User: Which part of the target's surface does this nanobody cover? The target is a thioredoxin family protein from Pseudomonadota.

Target sequence: MLRVLSLAFGFALPLPAIADKYLLMAEENGCYWCALWNEEISHIYPKTIEGQTTPLRRYDLHGETPDVEFVRKAHFTPTFILVDNGRDKGRVEGYPGEDFFWSLLTMMFERANISLEKES

Starting nanobody: QVQLQESGGGLVQAGGSLRLSCAASGSSLSPLWAGWYRQAPGKEREQVAGIDFRGNIAYADSVKGRFTISRDNDTVYLQMNSLKPEDTAVYYCAAIFPDPDDPNILRMYWGQGTQVTVSS

Structure prediction before any mutation:
């Protein structure tokens, strides 16, 4: 009697690949304003139309640089870079606090011709 | 290079008033956003007030009703009334301007700070 041991290989589906459009955050250890953004915005961001349109990606300013056609290297943290199809479409160098971040991000979308359409 | 310079700090008795000014040089553009921050000894720098190019204003709860942010084309102001000893700090101006070489880069600049001391 041959016993076949069925090993159910549980596939953890990989997270979706990097979208064509995303928000790239340059960060570094000891960055107070990065920590403040993380405290105030990070947990909300994926739930917003902005975060769903341009999901967040992060990199360490002092680590390996992402494969993006940057207009110039980031030199400030936090720096938020809008990426579309691997290309730098604009950025905010700094963080003006929770009350004003969203209006700056909206301006970046408008300048980059990235639409924030609500689905009905 | 944009440079911000604060003025109007000093020593004042509790209940008194001061008016801080922040002048920008090195840019012909109006700021997209400007704000006031403060840092007391042994504490982290905190936002006090902000104003954007559309005229939206926000205040920290600790200063609401006592402080008023305003601006004209060249200068950002902070009117501080009913001052308390707890308001003693170095006050910093911050502002966001488009980079003169690439207007898709929105950069935050900081002033050097002005001391405000409120005696009891």

Expert: It covers a strand, the loop after it and the following helix. Every structure and outcome here comes from computation and has not been checked by experiment. Numbering is sequential along each chain, with no antibody scheme.

The binder's CDR3 pairs its backbone with the target's strand at R91 and E93. Binder W33, in CDR1, lies against the target's loop residues P96 and F100, while binder L32 and F53 reach M107 on the helix. To one side, the binder's framework meets the target's Y32 and W33. This starting sequence is the first working design.

User: What does D52H, in the binder's CDR2, do?

Expert: It is predicted to diminish binding. The aspartate rests against target F100. Histidine keeps that contact and reaches target S103, while binder I96 picks up target L104. The added contacts don't explain the drop, though the ring may be too bulky here. D52 stays.

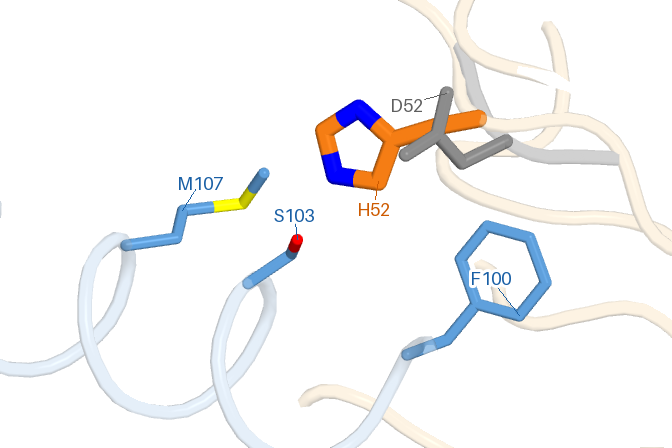
D52H beside target F100, S103 and M107, with the old side chain gray, the new one orange and target residues blue. The close-ups each come from a single predicted structure, whose polar contacts are dashed; only those that persist from model to model count as bonds in the text.

User: And P103Y, in CDR3?

Expert: Predicted affinity is about the same. The proline hydrogen-bonds to target R111 through its backbone. Tyrosine preserves that bond, adds side-chain hydrogen bonding and leans against the arginine. Perhaps contact with such a flexible residue is worth little. The working design keeps proline.

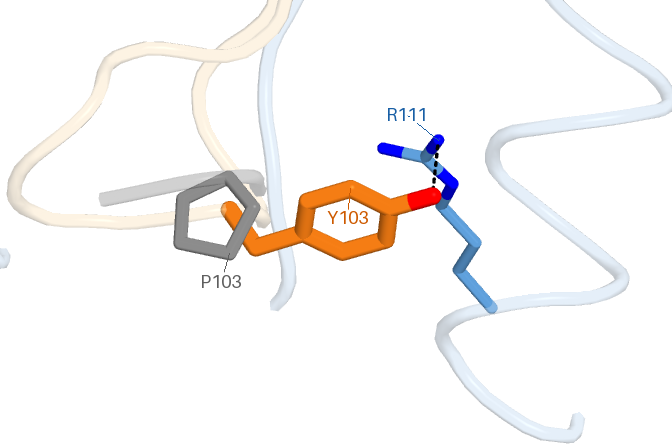
P103Y with target R111.

User: How does D102S, next door, fare?

Expert: It scores about level with the working design. The aspartate only grazes target V71 and R72, and serine just brushes V71. Neither short polar side chain engages much, which suggests the charge contributes little. The swap is not kept.

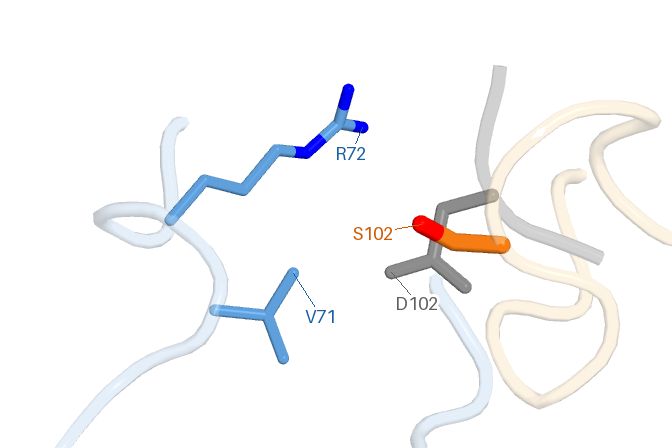
D102S near target V71 and R72.

User: What about R107K, farther along CDR3?

Expert: Predicted binding is essentially unchanged. The arginine lies against target F76 and E93 and forms a salt bridge with E93, but it also sits near the positive charge of target R72. Lysine retains only the F76 contact. Losing an attraction and a repulsion together may cancel out, and R107 remains.

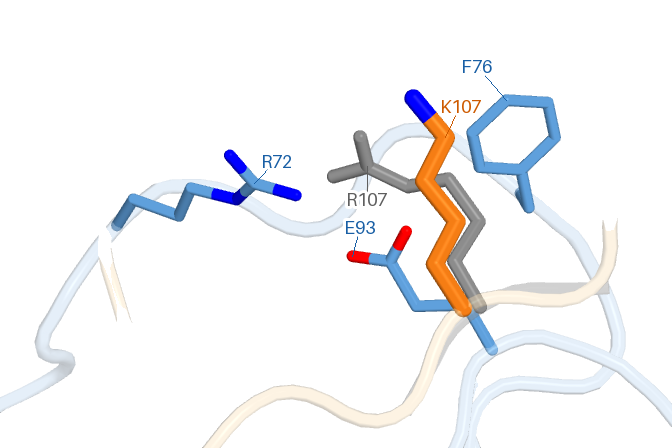
R107K among target R72, F76 and E93.

User: How does N104Y, also in CDR3, compare?

Expert: The calculation has no real preference. The asparagine bonds backbone to backbone with target R91. Tyrosine does too, and it also touches target V71 and G90 and hydrogen-bonds to D88 and R91. However, binder D99 loses its salt bridge to target R72, possibly offsetting those gains. The working design is still the starting sequence.

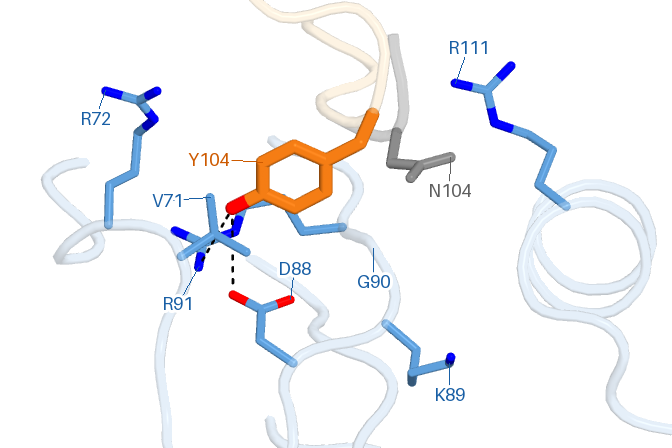
N104Y with target V71, R72, D88, K89, G90, R91 and R111.

User: What happens with D102Y?

Expert: Predicted affinity rises. Where the aspartate only skims target V71 and R72, the tyrosine ring settles against V71. Binder N104 also gains a hydrogen bond to the backbone of target K89. A large ring can plausibly cover the hydrophobic valine in a way that aspartate and serine cannot. This variant becomes the working design.

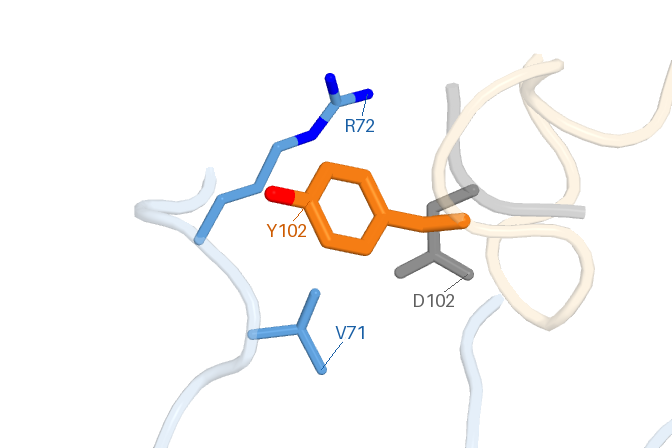
D102Y next to target V71 and R72.

User: And N104R on that background?

Expert: It is predicted to boost binding. The backbone pairing with target R91 persists, while the hydrogen bond to the backbone of target K89 gives way to one with the backbone of D88. Elsewhere, binder D52 gains a hydrogen bond to target S103. A long, positive side chain may suit the neighborhood of the acidic D88, although no salt bridge appears. The working design now carries D102Y+N104R.

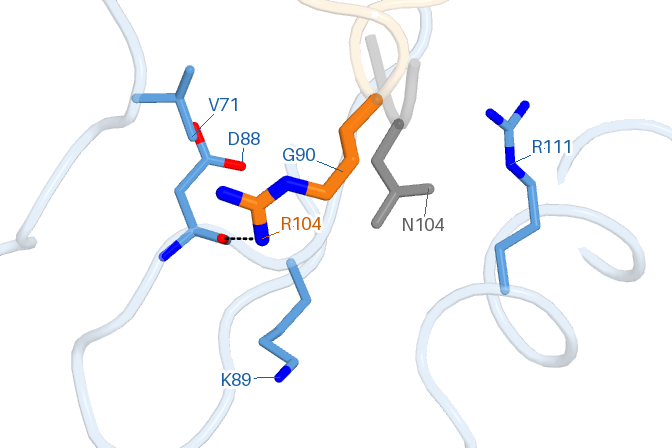
N104R with target V71, D88, K89, G90 and R111.

User: Does R104K make a difference?

Expert: Hardly any, as predicted affinity holds steady. Lysine maintains the pairing with target R91 but lacks the bond to the D88 backbone. That bond is therefore unlikely to explain arginine's advantage over asparagine, and the length and charge shared by arginine and lysine are better candidates. R104 is retained.

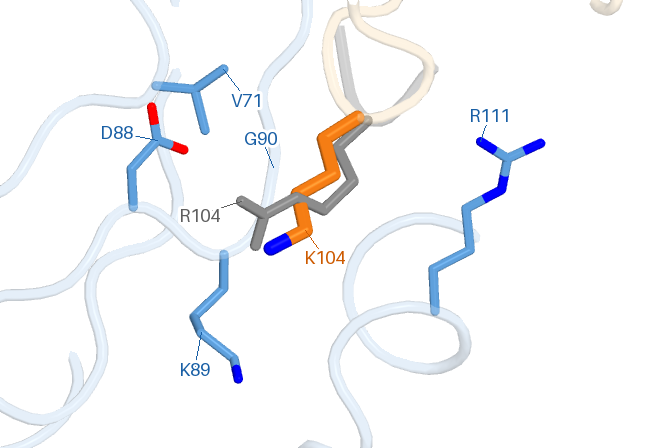
R104K with target V71, D88, K89, G90 and R111.

User: What does A58N do in CDR2?

Expert: Predicted binding is weaker. The alanine fits against target D99 and F100, whereas asparagine touches only F100. Binder D52 also loses its bond to target S103, although binder R104 gains one to the backbone of target R111. The amide seems to give up the contact with target D99 without offering a useful interaction in return. Alanine stays.

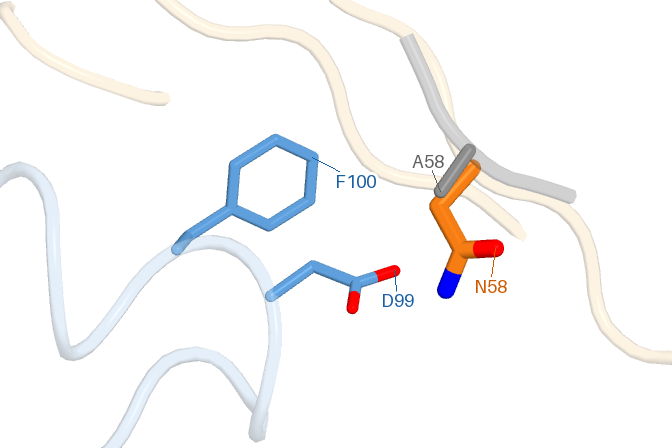
A58N beside target D99 and F100.

User: How about W33I, in the binder's CDR1?

Expert: It scores far below the working design. The tryptophan lies against target P96 and F100, and isoleucine touches both, plus L104. Meanwhile binder D52 loses its bond to target S103, and binder M108 loses contact with target Y95. Hydrophobicity alone appears insufficient: a branched side chain probably cannot match the flat face that an aromatic ring offers to proline and phenylalanine. The swap is dropped.

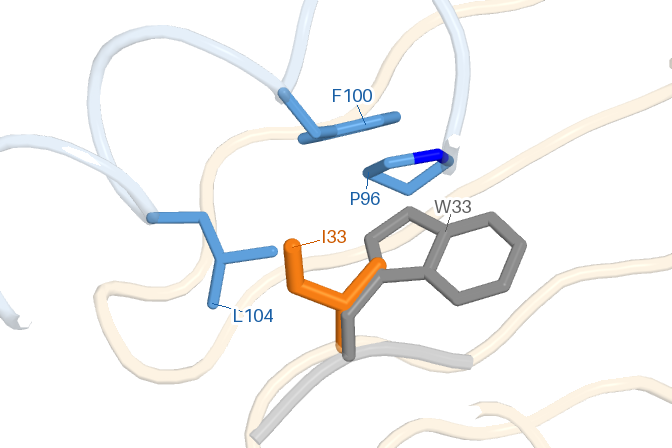
W33I with target P96, F100 and L104.

User: And W33F at the same position?

Expert: This one is favored by the calculation. Phenylalanine preserves tryptophan's contacts with target P96 and F100. Binder N56 now reaches F100 as well, while binder M108 comes away from target G94 and Y95. The smaller ring may keep the aromatic face while letting CDR2 sit closer, though the contacts alone don't settle it. The working design becomes W33F+D102Y+N104R.

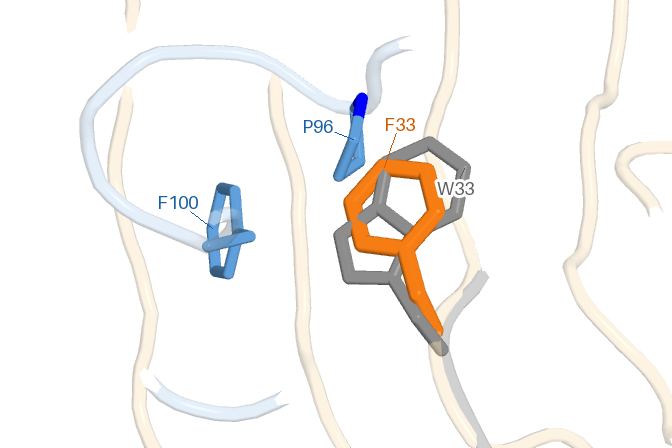
W33F against target P96 and F100.

User: What is the effect of N56S, in CDR2?

Expert: Predicted affinity barely moves. The asparagine touches target F100 and hydrogen-bonds to S103, while serine only just reaches F100. Binder R54 also loses its salt bridge to target E110, and binder R45 gains contact with the target's W33. These losses seem cheap, so N56's contact with F100 is a doubtful explanation for the gain from W33F. N56 is kept.

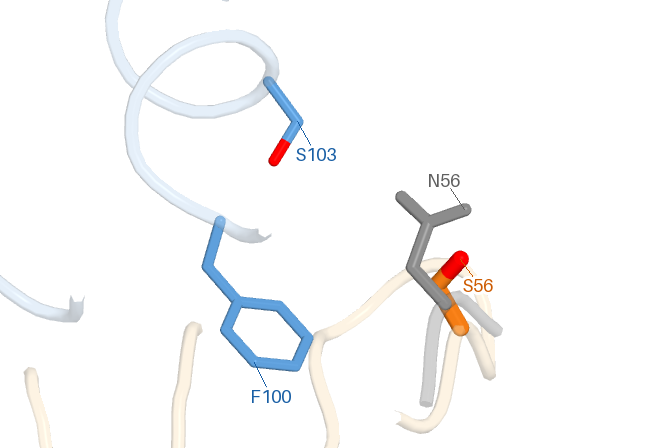
N56S near target F100 and S103.

User: What about Y102F, back in CDR3?

Expert: The two score about alike. Tyrosine rests on target V71, and phenylalanine does the same while also touching R72. The hydroxyl looks dispensable, which supports the idea that the ring is what helps here. The working design keeps tyrosine.

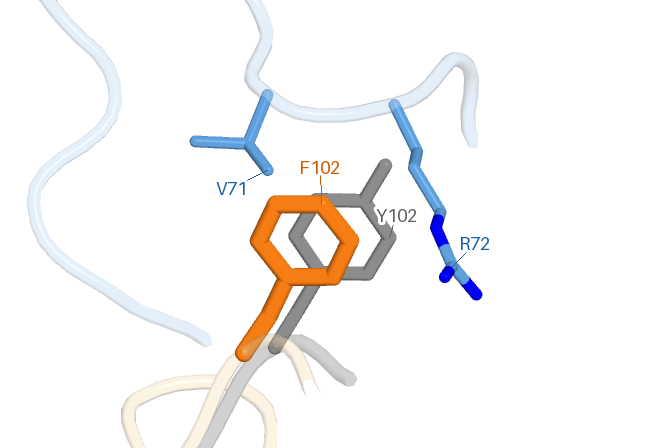
Y102F next to target V71 and R72.

User: How does F33Q in the binder fare?

Expert: It is strongly disfavored by the calculation. Phenylalanine sits against target P96 and F100, but with glutamine the complex cannot be modelled reliably, so there are no new contacts to interpret. A flexible, polar amide is probably a poor partner for this hydrophobic patch. Together with the isoleucine variant, this points to a need for an aromatic ring, and F33 stays.

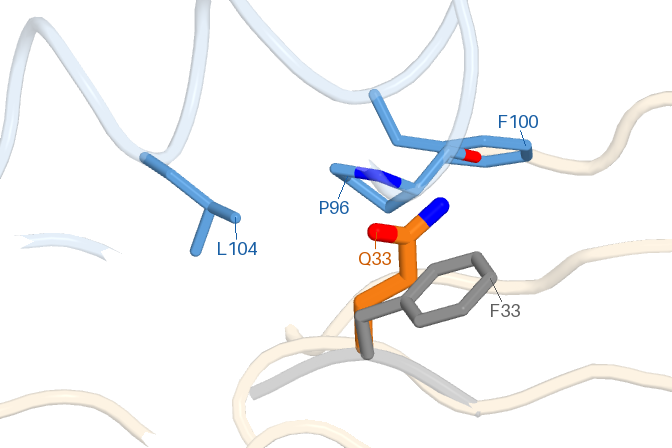
F33Q, laid onto the earlier design's pose, with target P96, F100 and L104.

User: And D52W, in CDR2?

Expert: Predicted affinity falls sharply. The aspartate touches target F100 and hydrogen-bonds to S103. Tryptophan also bonds to S103, but it leaves F100 and lies along the helix at S103, L104 and M107. Binder F33 loses target P96, binder Y37 moves from the target's W33 to P96 and F100, and binder E44 loses target Y32. The bulk seems to push the nanobody out of position, in line with the result for histidine. D52 is retained.

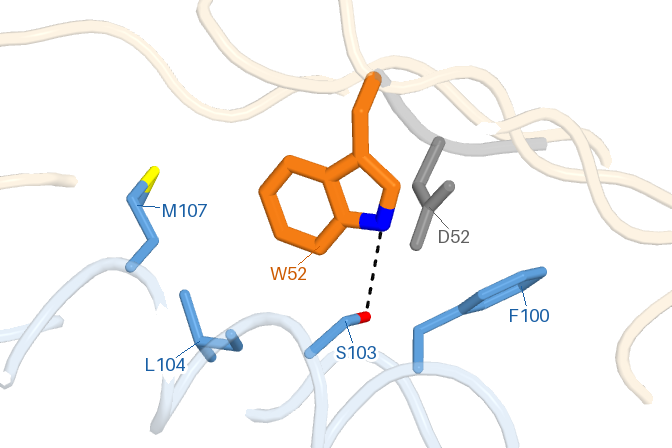
D52W with target F100, S103, L104 and M107.

User: What does G50W do, nearby in CDR2?

Expert: Predicted binding is much weaker. Glycine makes only glancing contact with target F100, while tryptophan presses on target D99 and F100. Binder D52 then loses F100, binder F53 loses target S103, and binder Y37 trades the target's W33 for a hydrogen bond to the P96 backbone. Binder I96 gains target L104. The large ring probably wedges in where glycine allows a close approach, so G50 stays.

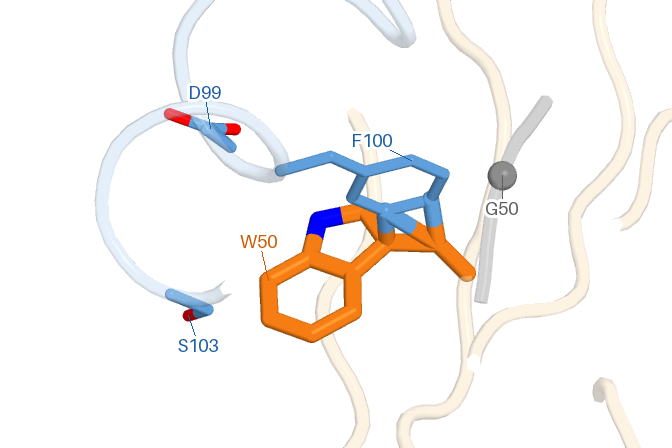
G50W beside target D99, F100 and S103.

User: How does A58K compare?

Expert: It leaves predicted binding about where it is. Alanine touches target D99 and F100; lysine keeps F100 and forms a salt bridge with target D99. Binder R54 exchanges its salt bridge with target E110 for a hydrogen bond to S103, binder F53 loses S103, and binder N56 loses F100. The new charge pair may compensate for these losses, something neutral asparagine cannot offer. The swap is not carried forward.

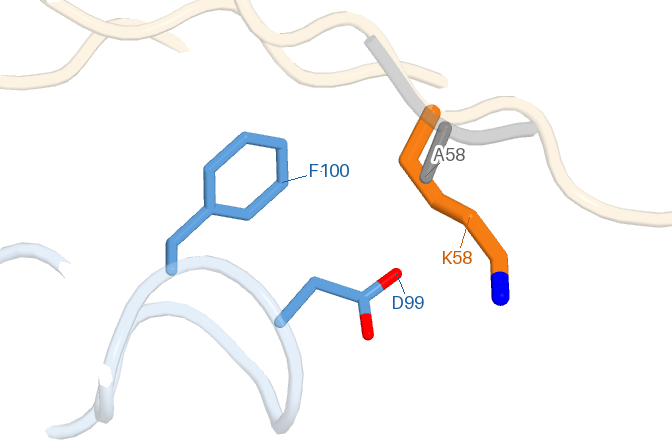
A58K beside target D99 and F100.

User: Which design comes out best overall?

Expert: The one carrying W33F+D102Y+N104R. Its predicted binding is far stronger than that of the starting nanobody, and its interface is modelled with confidence.

Final sequence: QVQLQESGGGLVQAGGSLRLSCAASGSSLSPLFAGWYRQAPGKEREQVAGIDFRGNIAYADSVKGRFTISRDNDTVYLQMNSLKPEDTAVYYCAAIFPDPDYPRILRMYWGQGTQVTVSS

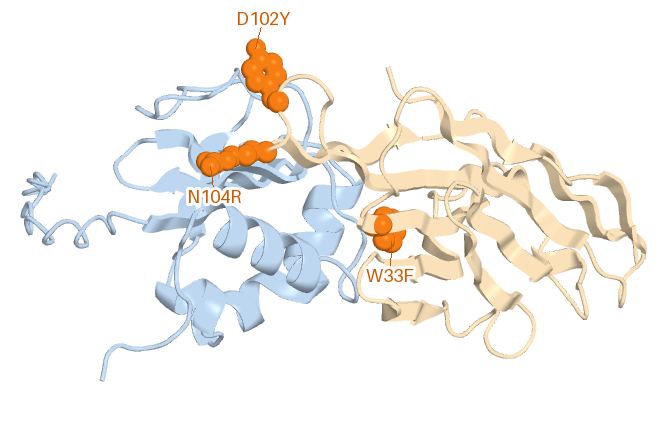
The final complex, with the target pale blue, the binder pale orange and side chains that differ from the start as orange spheres.

User: So what does this target want from a binder?

Expert: The predictions favor an aromatic ring at binder position 33, facing target P96 and F100, with phenylalanine ahead of tryptophan. Around it, they favor keeping glycine at 50 and aspartate at 52, close to target F100 and S103. Binder position 58 accepts alanine or a lysine that pairs with target D99.

Along the target's strand, binder residues 104, 106 and 108 make backbone bonds to R91 and E93. The calculation prefers a long, positive side chain at 104, either arginine or lysine, and tyrosine or phenylalanine at 102 to cover target V71. Binder positions 56, 103 and 107 tolerate the swaps tried. Binder L32 and F53 meet the target's helix, and the framework meets target Y32 and W33, but no variant tests those binder residues.

The predictions argue against isoleucine or glutamine at binder position 33, bulky rings at 50 or 52, and asparagine at 58. Extra contacts alone do not raise predicted affinity, especially when they displace those of neighboring residues.